# Antibody variants against a Paraburkholderia DUF3168 domain-containing protein

Target, the DUF3168 domain-containing protein: MTGDELFALLDQALPGRVFKALAPQGTPEPYVVYALTSGTPRNTMCGSANAAQMSYRVDSYAKTQRDALAVIDAIGALVDACEGDPIIENRQDIYEQDTRIHRVSVVLSTWQLDDEVQT

Starting antibody Fv, with VH and VL each numbered sequentially: VH: EVQLVQSGAEVKKPGASVKVSCKASGYTFTVNQDHWVRQAPGQGLEWIGGIRTFIDLAKYRQKFQGRVTMTADTSTSTVYMELSSLRSEDTAVYYCAREIPLKGKRFLRFALGVWGQGTLVTVSS VL: DVQVTQSPSSLSASVGDRVTITCRSSQSIELSYGYSNLSWYLHKPGKAPQLLIYEASNRASGVPDRFSGSGSGTDFTLTISSLQPEDFATYYCMQDYRIDLTFGQGTKVEIK

Predicted complex (target, then binder):
């Protein structure tokens, strides 16, 4: 799954409220911010295609903890329908920052093929 | 297997409000977005707005902004649309529709695969 | 604001005819990864609309093989390869570009 495909998956949970890296100032809650945290290149035995295991941090922001969790649970339901790619690696810890805005964070991993595979 | 059942026909006077309900039954996917679409006599289908029922987040077509309110009651699996300041041109059949998960190229896609039976709203003096 | 325009607004056809309906959007609705959120619906008087095609070219469950969709970007086509008696209806395209849904004006398919 590419970064653009991941955006599309996240955007289905919360259309128009998903942002890469940073949300614009004044963005109304709820919203989602995601960012690439790592990529581990791995060669495959199948032809010329290369693959990498990509890890993303996916953060849900909302005025209440319940709404922040509800957005993450909705993302989880969409991920579960993808037949094992992507996956949510960390299901054990949902934390709340002591702020006016509640935040729930998960780590999402996916395999990404080289963008040139289709050429 | 999913069904949407709407409330019955309404007759209203200009300036009144109408509230139409849409109750879901059967299995539902946990990421739900329900929509309201109307058809006035001799006209095509017109999208009014939609609601994400799991967080009660609504968005409306600009034409209806300020006159329409959509809410959800997840405990009863019911979505509501209220339209205020009714005019004769609001006479229409009002449909609720649900996005359903469908097979896509790499992941699920969504389209309006389940529709309610429609609710006739007549606005007359 | 994305607008979609159907052509023709109506047509007359006989059972067995090939029917083609076009839908044009005012701007590209193709997402950056090649997906187009365009769907086609069938609507008969007194009945709810019925989904036929989603993501431009995928048939919904239970839709007969005579229905096919194609296109990308701004130009989309619904084709009925051999019109049947139950196919006389009004057809709508619908776009879903991010957070706004828009229906075309409709195409009424009438029996000749």
């Amino acid at each position: 799954m590419t970064g653009d495909e991941l955006f599309a998956l996240l955007d289905q949970a919360l259309p128009g409220r998903v942002f890469k890296a940073l949300a614009p100032q004044g963005t109304p809650e709820p919203y989602v911010v995601y960012a690439l945290t790592s990529g581990t290149p791995r060669n495959t035995m199948c032809g010329s295609a290369n693959a990498a295991q990509m890890s993303y941090r996916v953060d849900s922001y909302a005025k209440t903890q319940r709404d922040a969790l509800a957005v993450i649970d909705a993302i989880g339901a969409l991920v579960d329908a993808c037949e094992g790619d992507p996956i949510i690696e960390n299901r054990q810890d949902i934390y709340e920052q002591d702020t006016r805005i509640h935040r729930v964070s998960v780590v999402l991993s996916t395999w990404q093929l080289d963008d040139e595979v289709q050429t | 297997e999913v069904q949407l059942v709407q409330s019955g026909a309404e007759v209203k006077k200009p300036g009144a409000s109408v509230k139409v309900s849409c109750k879901a039954s059967g299995y539902t996917f946990t990421v739900n977005q329900d929509h309201w679409v109307r058809q006035a006599p001799g006209q095509g289908l017109e999208w009014i707005g939609g609601i994400r029922t799991f967080i009660d987040l609504a968005k409306y077509r600009q034409k209806f902004q300020g006159r329409v309110t959509m809410t959800a009651d997840t405990s009863t699996s019911t979505v509501y649309m209220e339209l205020s300041s009714l005019r004769s041109e609001d006479t229409a059949v009002y449909y609720c529709a649900r996005e359903i998960p469908l097979k896509g190229k790499r992941f699920l896609r969504f389209a309006l695969g389940v529709w309610g039976q429609g609710t006739l709203v007549t606005v007359s003096s | 604001d994305v607008q979609v325009t159907q052509s023709p607004s109506s047509l007359s056809a006989s059972v067995g005819d090939r029917v083609t309906i076009t839908c044009r959007s005012s701007q590209s609705i193709e997402l950056s990864y090649g997906y187009s959120n365009l769907s086609w619906y069938l609507h008969k008087p007194g009945k709810a609309p019925q989904l036929l095609i989603y993501e431009a070219s995928n048939r919904a469950s239970g839709v007969p093989d005579r229905f096919s969709g194609s296109g990308s970007g701004t130009d989309f086509t619904l084709t009925i390869s051999s019109l049947q008696p139950e196919d006389f209806a009004t057809y709508y395209c619908m776009q879903d570009y991010r957070i706004d849904l828009t229906f075309g004006q409709g195409t009424k398919v009438e029996i000749k």

Every structure and every effect on binding described here is computed rather than measured.

## Variant 1

Together, VH p.Arg109Ser in CDR-H3 and VL p.Ile99Trp in CDR-L3 are predicted to be beneficial, and this variant replaces the start as the current lead. VH position 109 only grazes target Gln12 with either residue. VL Trp99 rests against target Pro15, as isoleucine does, and VL Ser32 gains a hydrogen bond to target Asp4. A broad aromatic ring plausibly covers proline better, though neither swap is tested alone.

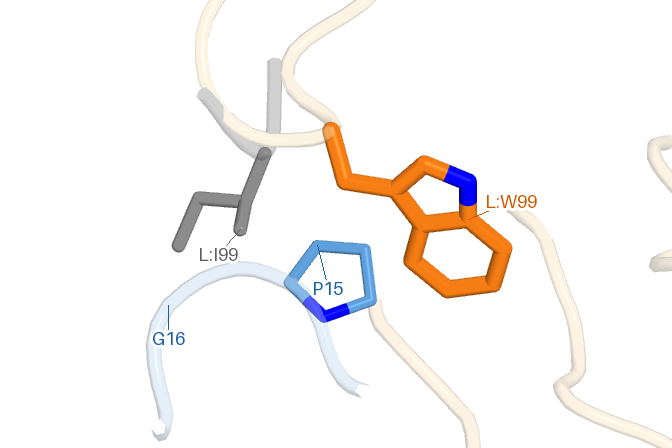
VL p.Ile99Trp beside target Pro15 and Gly16, with the old side chain gray, the new one orange and target residues blue. Only one of the repeated predictions is pictured each time, with dashes for its possible hydrogen bonds; the text follows the consensus of the predictions, so the two can differ.

## Variant 2

The CDR-H3 swaps VH p.Ser109Gly and VH p.Phe110Leu are expected to hurt, so the current lead stays. In the lead, VH Ser109 brushes target Gln12, while VH Phe110 lies against target Gln12 and Leu78. The variant cannot be placed reliably, leaving its contacts unknown. Glycine may loosen the loop that positions residue 110.

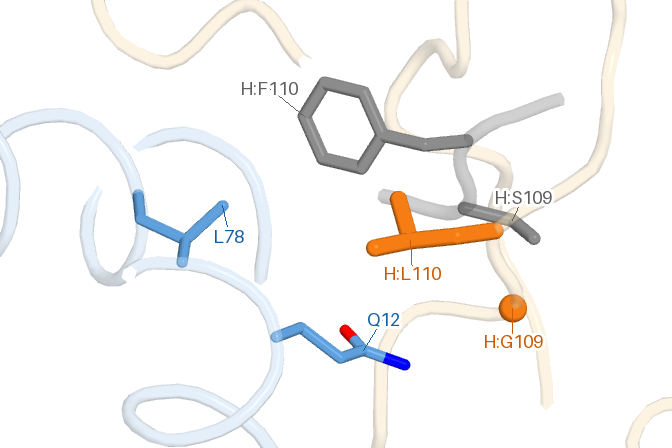
VH p.Phe110Leu and VH p.Ser109Gly with target Gln12 and Leu78.

## Variant 3

Combining VH p.Phe54Asp in CDR-H2 with VL p.Ser32Tyr in CDR-L1 is predicted to be very harmful. In the current lead, VH Phe54 covers helical target residues Ala70, Val71 and Ala74, and VL Ser32 hydrogen-bonds to target Asp4. The variant has no trustworthy pose. Burying a carboxylate on that nonpolar patch is probably costly, although the bulky tyrosine could also contribute.

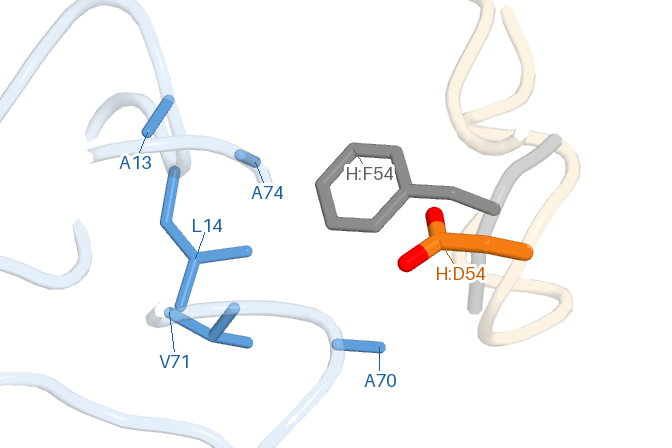
VH p.Phe54Asp, laid onto the earlier design's pose, near target Ala70, Val71 and Ala74.

## Variant 4

For VH p.Phe107Leu in CDR-H3 with VL p.Ser32Gly, the predicted effect is positive, and both swaps enter the current lead. VH Phe107 contacts target Glu5 and Ala8, whereas leucine meets the nonpolar pair Ala8 and Leu9. VL Gly32 gives up the hydrogen bond to target Asp4 and hardly reaches it. Glycine may let CDR-L1 settle more comfortably, but the contacts do not clearly explain the gain.

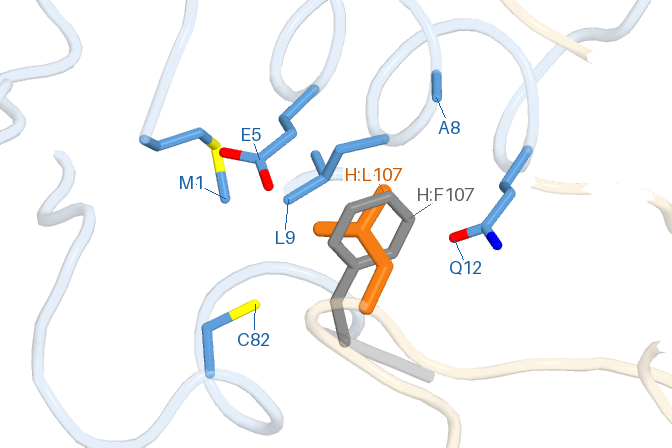
VH p.Phe107Leu among target Glu5, Ala8 and Leu9.

## Variant 5

VL p.Tyr33Arg in CDR-L1 and VL p.Arg98Asn in CDR-L3 are computed to be strongly unfavorable together. In the current lead, VL Tyr33 lies across target Asp4, Glu5 and Ala8, and VL Arg98 forms a salt bridge with target Asp11. Neither replacement holds a stable contact, even though the new arginine might seem suited to this acidic helix. VH Leu108 also loses its backbone hydrogen bond to target Gln12. A new salt bridge from VH Arg106 to target Glu116 apparently cannot compensate.

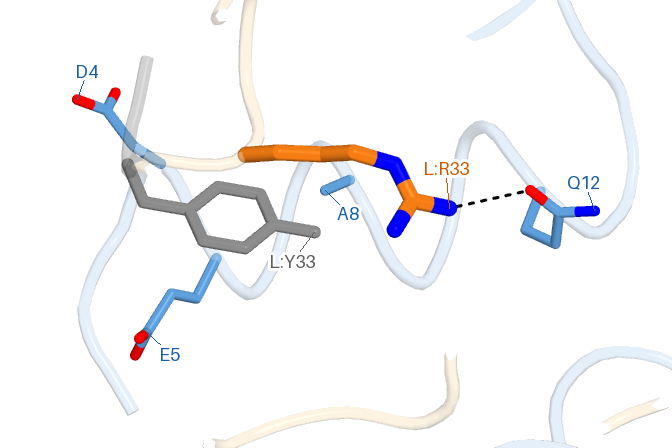
VL p.Tyr33Arg with target Asp4, Glu5, Ala8 and Gln12.

## Variant 6

VH p.Arg52Ile in CDR-H2 with VH p.Leu107Phe is predicted to be neutral, and the current lead is kept. VH Ile52 retains arginine's contact with target Pro15 and adds Leu14, while VH position 107 shifts from target Ala8 and Leu9 to Glu5. VH Gln33 gains hydrogen bonds to target Gln12 as VH Leu108 loses its own, so gains and losses may cancel.

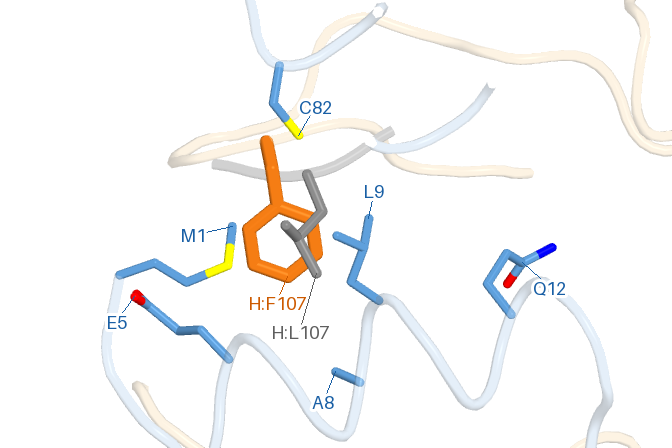
VH p.Leu107Phe near target Glu5, Ala8, Leu9 and Gln12.

## Variant 7

The neighboring swaps VL p.Gly32Asn and VL p.Tyr33Phe are predicted to be harmless, but are not carried forward. VL position 32 stays peripheral, skimming target Ala8 instead of Asp4. VL Phe33 covers target Asp4, Glu5 and Ala8 just as tyrosine does, suggesting that the hydroxyl matters little here.

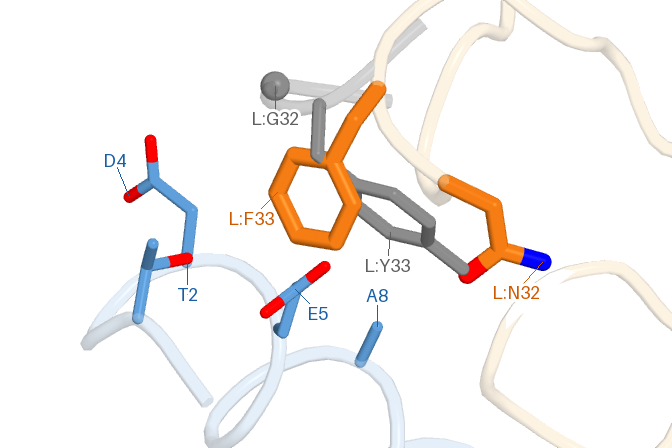
VL p.Tyr33Phe and VL p.Gly32Asn with target Thr2, Asp4, Glu5 and Ala8.

## Variant 8

VH p.Leu107Phe and VH p.Ser109Arg, which restore two starting residues, are expected to help, and this becomes the current lead. Where VH Leu107 reaches target Ala8 and Leu9, phenylalanine now also spans Met1, Glu5 and Gln12. VH Arg109 hydrogen-bonds to target Gln12, whereas the short serine makes no lasting contact. VH Gln33 gains a hydrogen bond to the target Gln12 backbone, and VH Arg106 a salt bridge to target Glu116.

The opposite swaps each belong to an earlier favorable pair, so their value may depend on the surrounding sequence, or their partners may account for those earlier gains.

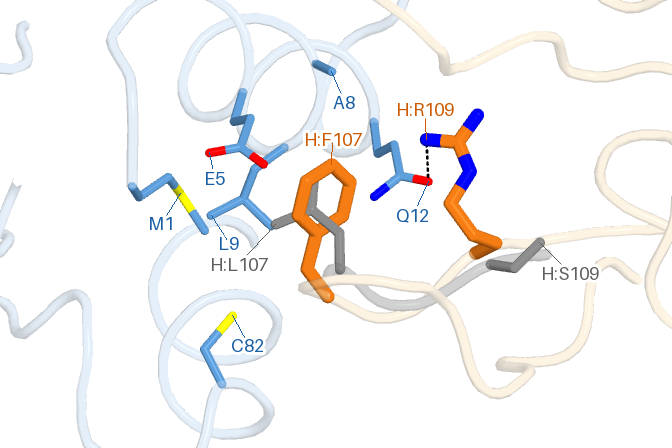
VH p.Leu107Phe and VH p.Ser109Arg with target Met1, Glu5, Ala8, Leu9 and Gln12.

## Variant 9

With VH p.Arg52Ile and the CDR-L1 swap VL p.Asn37Lys, the predicted effect is negligible, and the current lead stands. VH Ile52 stays against target Leu14 and Pro15 but cannot make arginine's hydrogen bond to the Pro15 backbone. VL position 37 has no persistent contact before or after. Nonpolar coverage of this target loop seems sufficient.

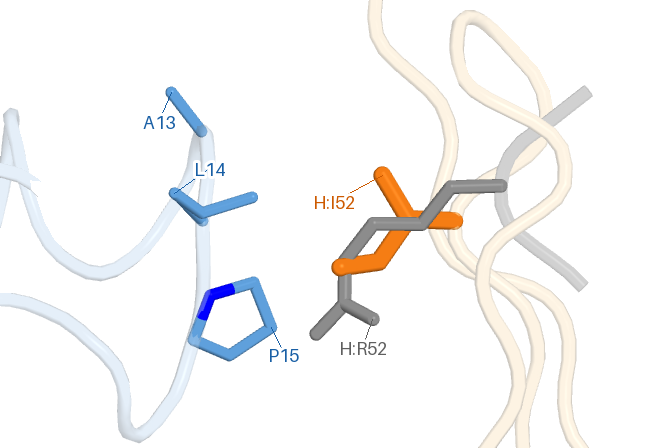
VH p.Arg52Ile beside target Ala13, Leu14 and Pro15.

## Variant 10

Pairing VH p.Arg52Lys with VH p.Arg106Gly in CDR-H3 is predicted to be deleterious. VH Lys52 still meets target Pro15, trades Leu14 for Ala13, and moves its hydrogen bond to the Gln12 backbone. VH Gly106 forfeits arginine's packing against target Met1 and Glu5 and its salt bridges to Glu5 and Glu116, bonding instead through its backbone to target Glu83. Since VH position 52 tolerates isoleucine, the lost charge pairing is the likelier cause.

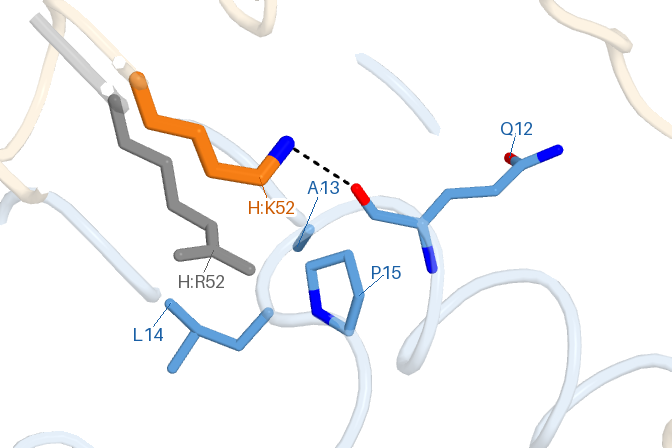
VH p.Arg52Lys with target Gln12, Ala13, Leu14 and Pro15.

## Variant 11

VH p.Ile55Leu in CDR-H2 plus VH p.Arg109Ser is expected to hurt badly. VH Leu55 keeps isoleucine's contacts with target Asp67 and Val71, but neighboring VH Phe54 slips off Val71. VH Ser109 loses the hydrogen bond to target Gln12, and some CDR-L1 packing disappears too. Altered branching may disturb CDR-H2, yet these changes hardly explain so large a drop, especially as earlier leads carry VH Ser109.

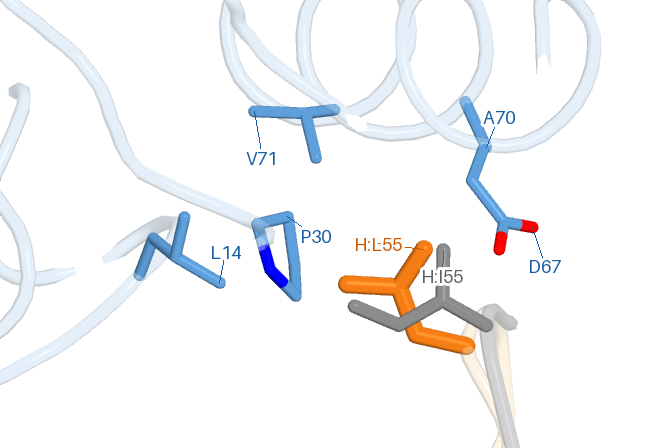
VH p.Ile55Leu near target Asp67, Ala70 and Val71.

## Variant 12

For the CDR-L1 pair VL p.Gly32Leu and VL p.Tyr35Glu, the predicted effect is strongly negative. VL Leu32 settles against target Asp4 and Glu5, improving on glycine's marginal reach. However, VL Glu35 loses tyrosine's hydrogen bond to target Glu5 and its packing with Glu5 and Ala8. The acidic helix probably repels the added carboxylate.

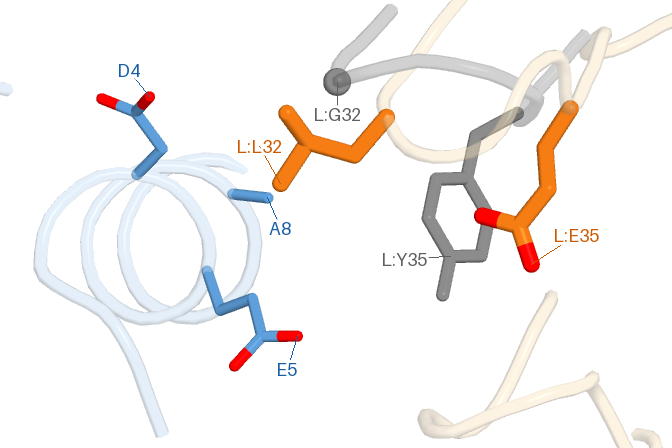
VL p.Gly32Leu and VL p.Tyr35Glu with target Asp4, Glu5 and Ala8, the old binder laid onto the new pose.

## Variant 13

In CDR-H2, VH p.Ile55Phe with VH p.Leu57Trp is computed to be highly unfavorable. In the current lead, VH Ile55 sits against target Asp67 and Val71, and VH Leu57 against target loop residues Arg17 and Pro30. No dependable binding geometry emerges for the variant. The larger rings may crowd a space that suits aliphatic side chains.

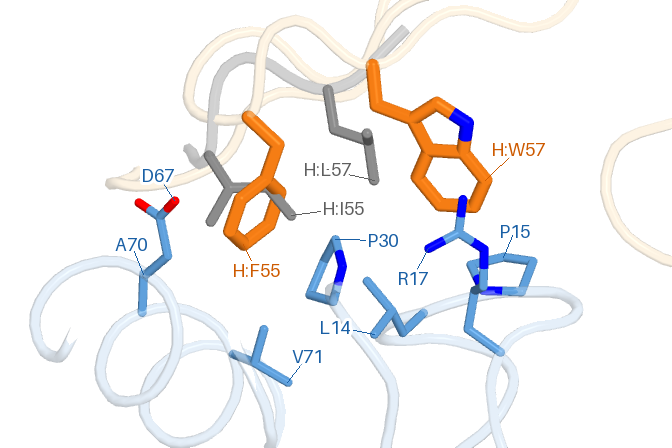
VH p.Ile55Phe and VH p.Leu57Trp with target Arg17, Pro30, Asp67 and Val71.

## Variant 14

VL p.Gly32Lys with VL p.Tyr35Phe is predicted to be severely deleterious. VL Lys32 finds no stable partner where glycine brushes target Asp4 and Ala8. VL Phe35, lacking tyrosine's hydroxyl, loses the hydrogen bond to target Glu5 and only grazes Ala8 and Asp11. Alongside variant 12, this suggests that VL Tyr35 matters, although both variants also enlarge VL position 32.

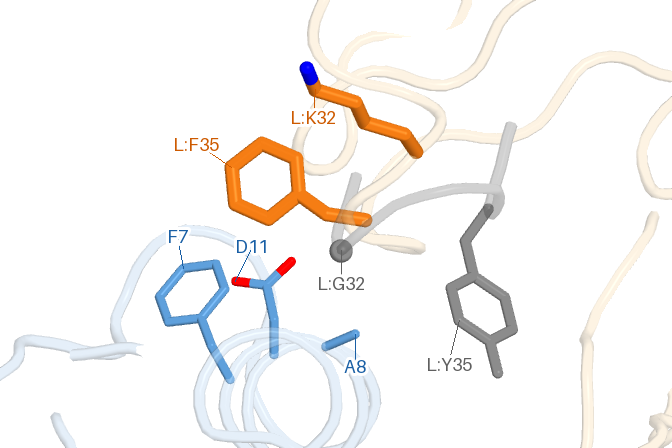
VL p.Tyr35Phe and VL p.Gly32Lys with target Phe7, Ala8 and Asp11, the old binder laid onto the new pose.

## Variant 15

VL p.Tyr33Asp and VL p.Asn37Lys are expected to make little difference, and neither is adopted. In the current lead, VL Tyr33 only skims target Asp4, so there may be little to lose. VL Asp33 contacts target Glu5 and Ala8, while VL Tyr35 loses its packing there, and VL Lys37 just reaches target Gln12. The contacts do not explain why an acid is tolerated here.

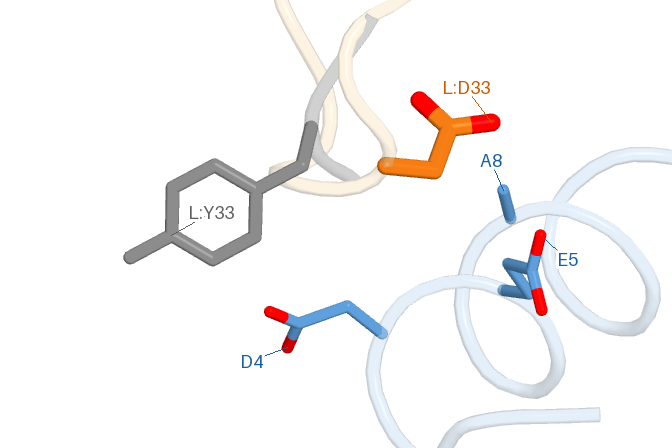
VL p.Tyr33Asp beside target Asp4, Glu5 and Ala8.

## Variant 16

VH p.Phe110Leu with VL p.Arg98Val is predicted to be neutral, leaving the current lead in place. VH Leu110 preserves the contacts with target Gln12 and Leu78 and adds a backbone hydrogen bond to Gln12. VL Val98 retains only target Gly16, giving up Phe7, the Asp11 salt bridge and a hydrogen bond to the Val18 backbone. New packing of VH Phe29 and VH Leu108 against target Leu78 may compensate. Leucine's acceptance here points toward glycine as the trouble in variant 2.

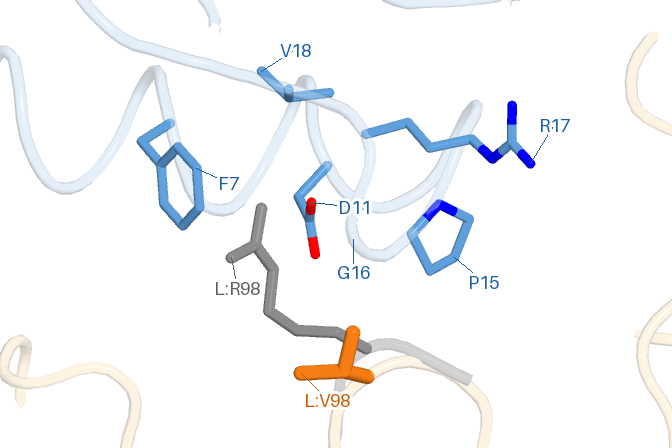
VL p.Arg98Val with target Phe7, Asp11, Gly16 and Val18.

## Variant 17

Together, VH p.Ile55Tyr and VH p.Phe110Trp are predicted to be very harmful. In the current lead, VH Ile55 meets target Asp67 and Val71, and VH Phe110 meets target Gln12 and Leu78. The variant's placement is too uncertain to assign contacts. Either larger ring could cause crowding, and variant 13 is consistent with limited room at VH position 55.

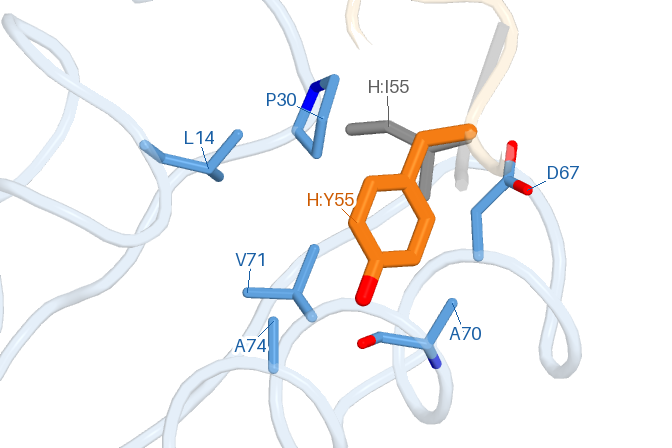
VH p.Ile55Tyr, laid onto the earlier design's pose, near target Asp67, Ala70 and Val71.

## What the target wants from a binder

Variant 8 is the best design overall and is predicted to bind far better than the start. Its only net changes are VL p.Ser32Gly and VL p.Ile99Trp.

Final sequence: VH: EVQLVQSGAEVKKPGASVKVSCKASGYTFTVNQDHWVRQAPGQGLEWIGGIRTFIDLAKYRQKFQGRVTMTADTSTSTVYMELSSLRSEDTAVYYCAREIPLKGKRFLRFALGVWGQGTLVTVSS VL: DVQVTQSPSSLSASVGDRVTITCRSSQSIELGYGYSNLSWYLHKPGKAPQLLIYEASNRASGVPDRFSGSGSGTDFTLTISSLQPEDFATYYCMQDYRWDLTFGQGTKVEIK

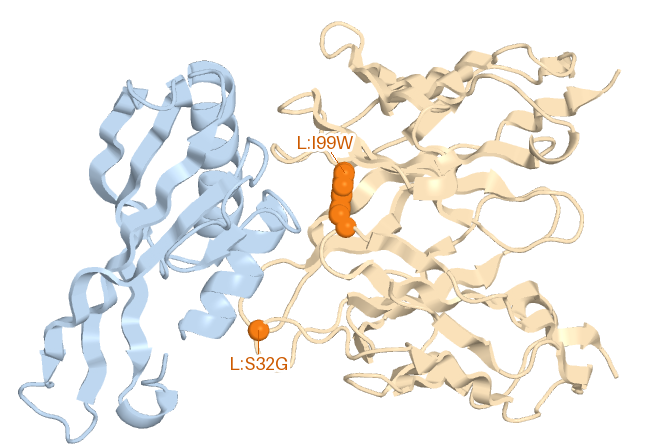
The whole final complex, with the target pale blue, the binder pale orange and side chains that differ from the start as orange spheres.

Because every swap comes paired, preferences at single positions remain inferences. Along the target's acidic N-terminal helix, the predictions favor a positive charge at VH Arg106, a hydrogen-bonding ring at VL Tyr35, and hydrophobic side chains at VH positions 107 and 110. Phenylalanine or leucine can serve at both, with VH Phe107 faring best alongside VH Arg109. VL Arg98 pairs with target Asp11 but appears replaceable in some settings.

Around target Pro15, the predictions favor tryptophan at VL position 99 and accept arginine or isoleucine at VH position 52. On the helical patch around target Val71 and its adjoining loops, they favor the nonpolar set of VH Phe54, Ile55 and Leu57.

The predictions argue against acids at VH position 54 or VL position 35, glycine at VH positions 106 or 109, bulky residues at VL position 32, and larger rings at VH positions 57 or 110. They also favor leaving VH Ile55 alone, since every variant that alters it is computed to be far worse.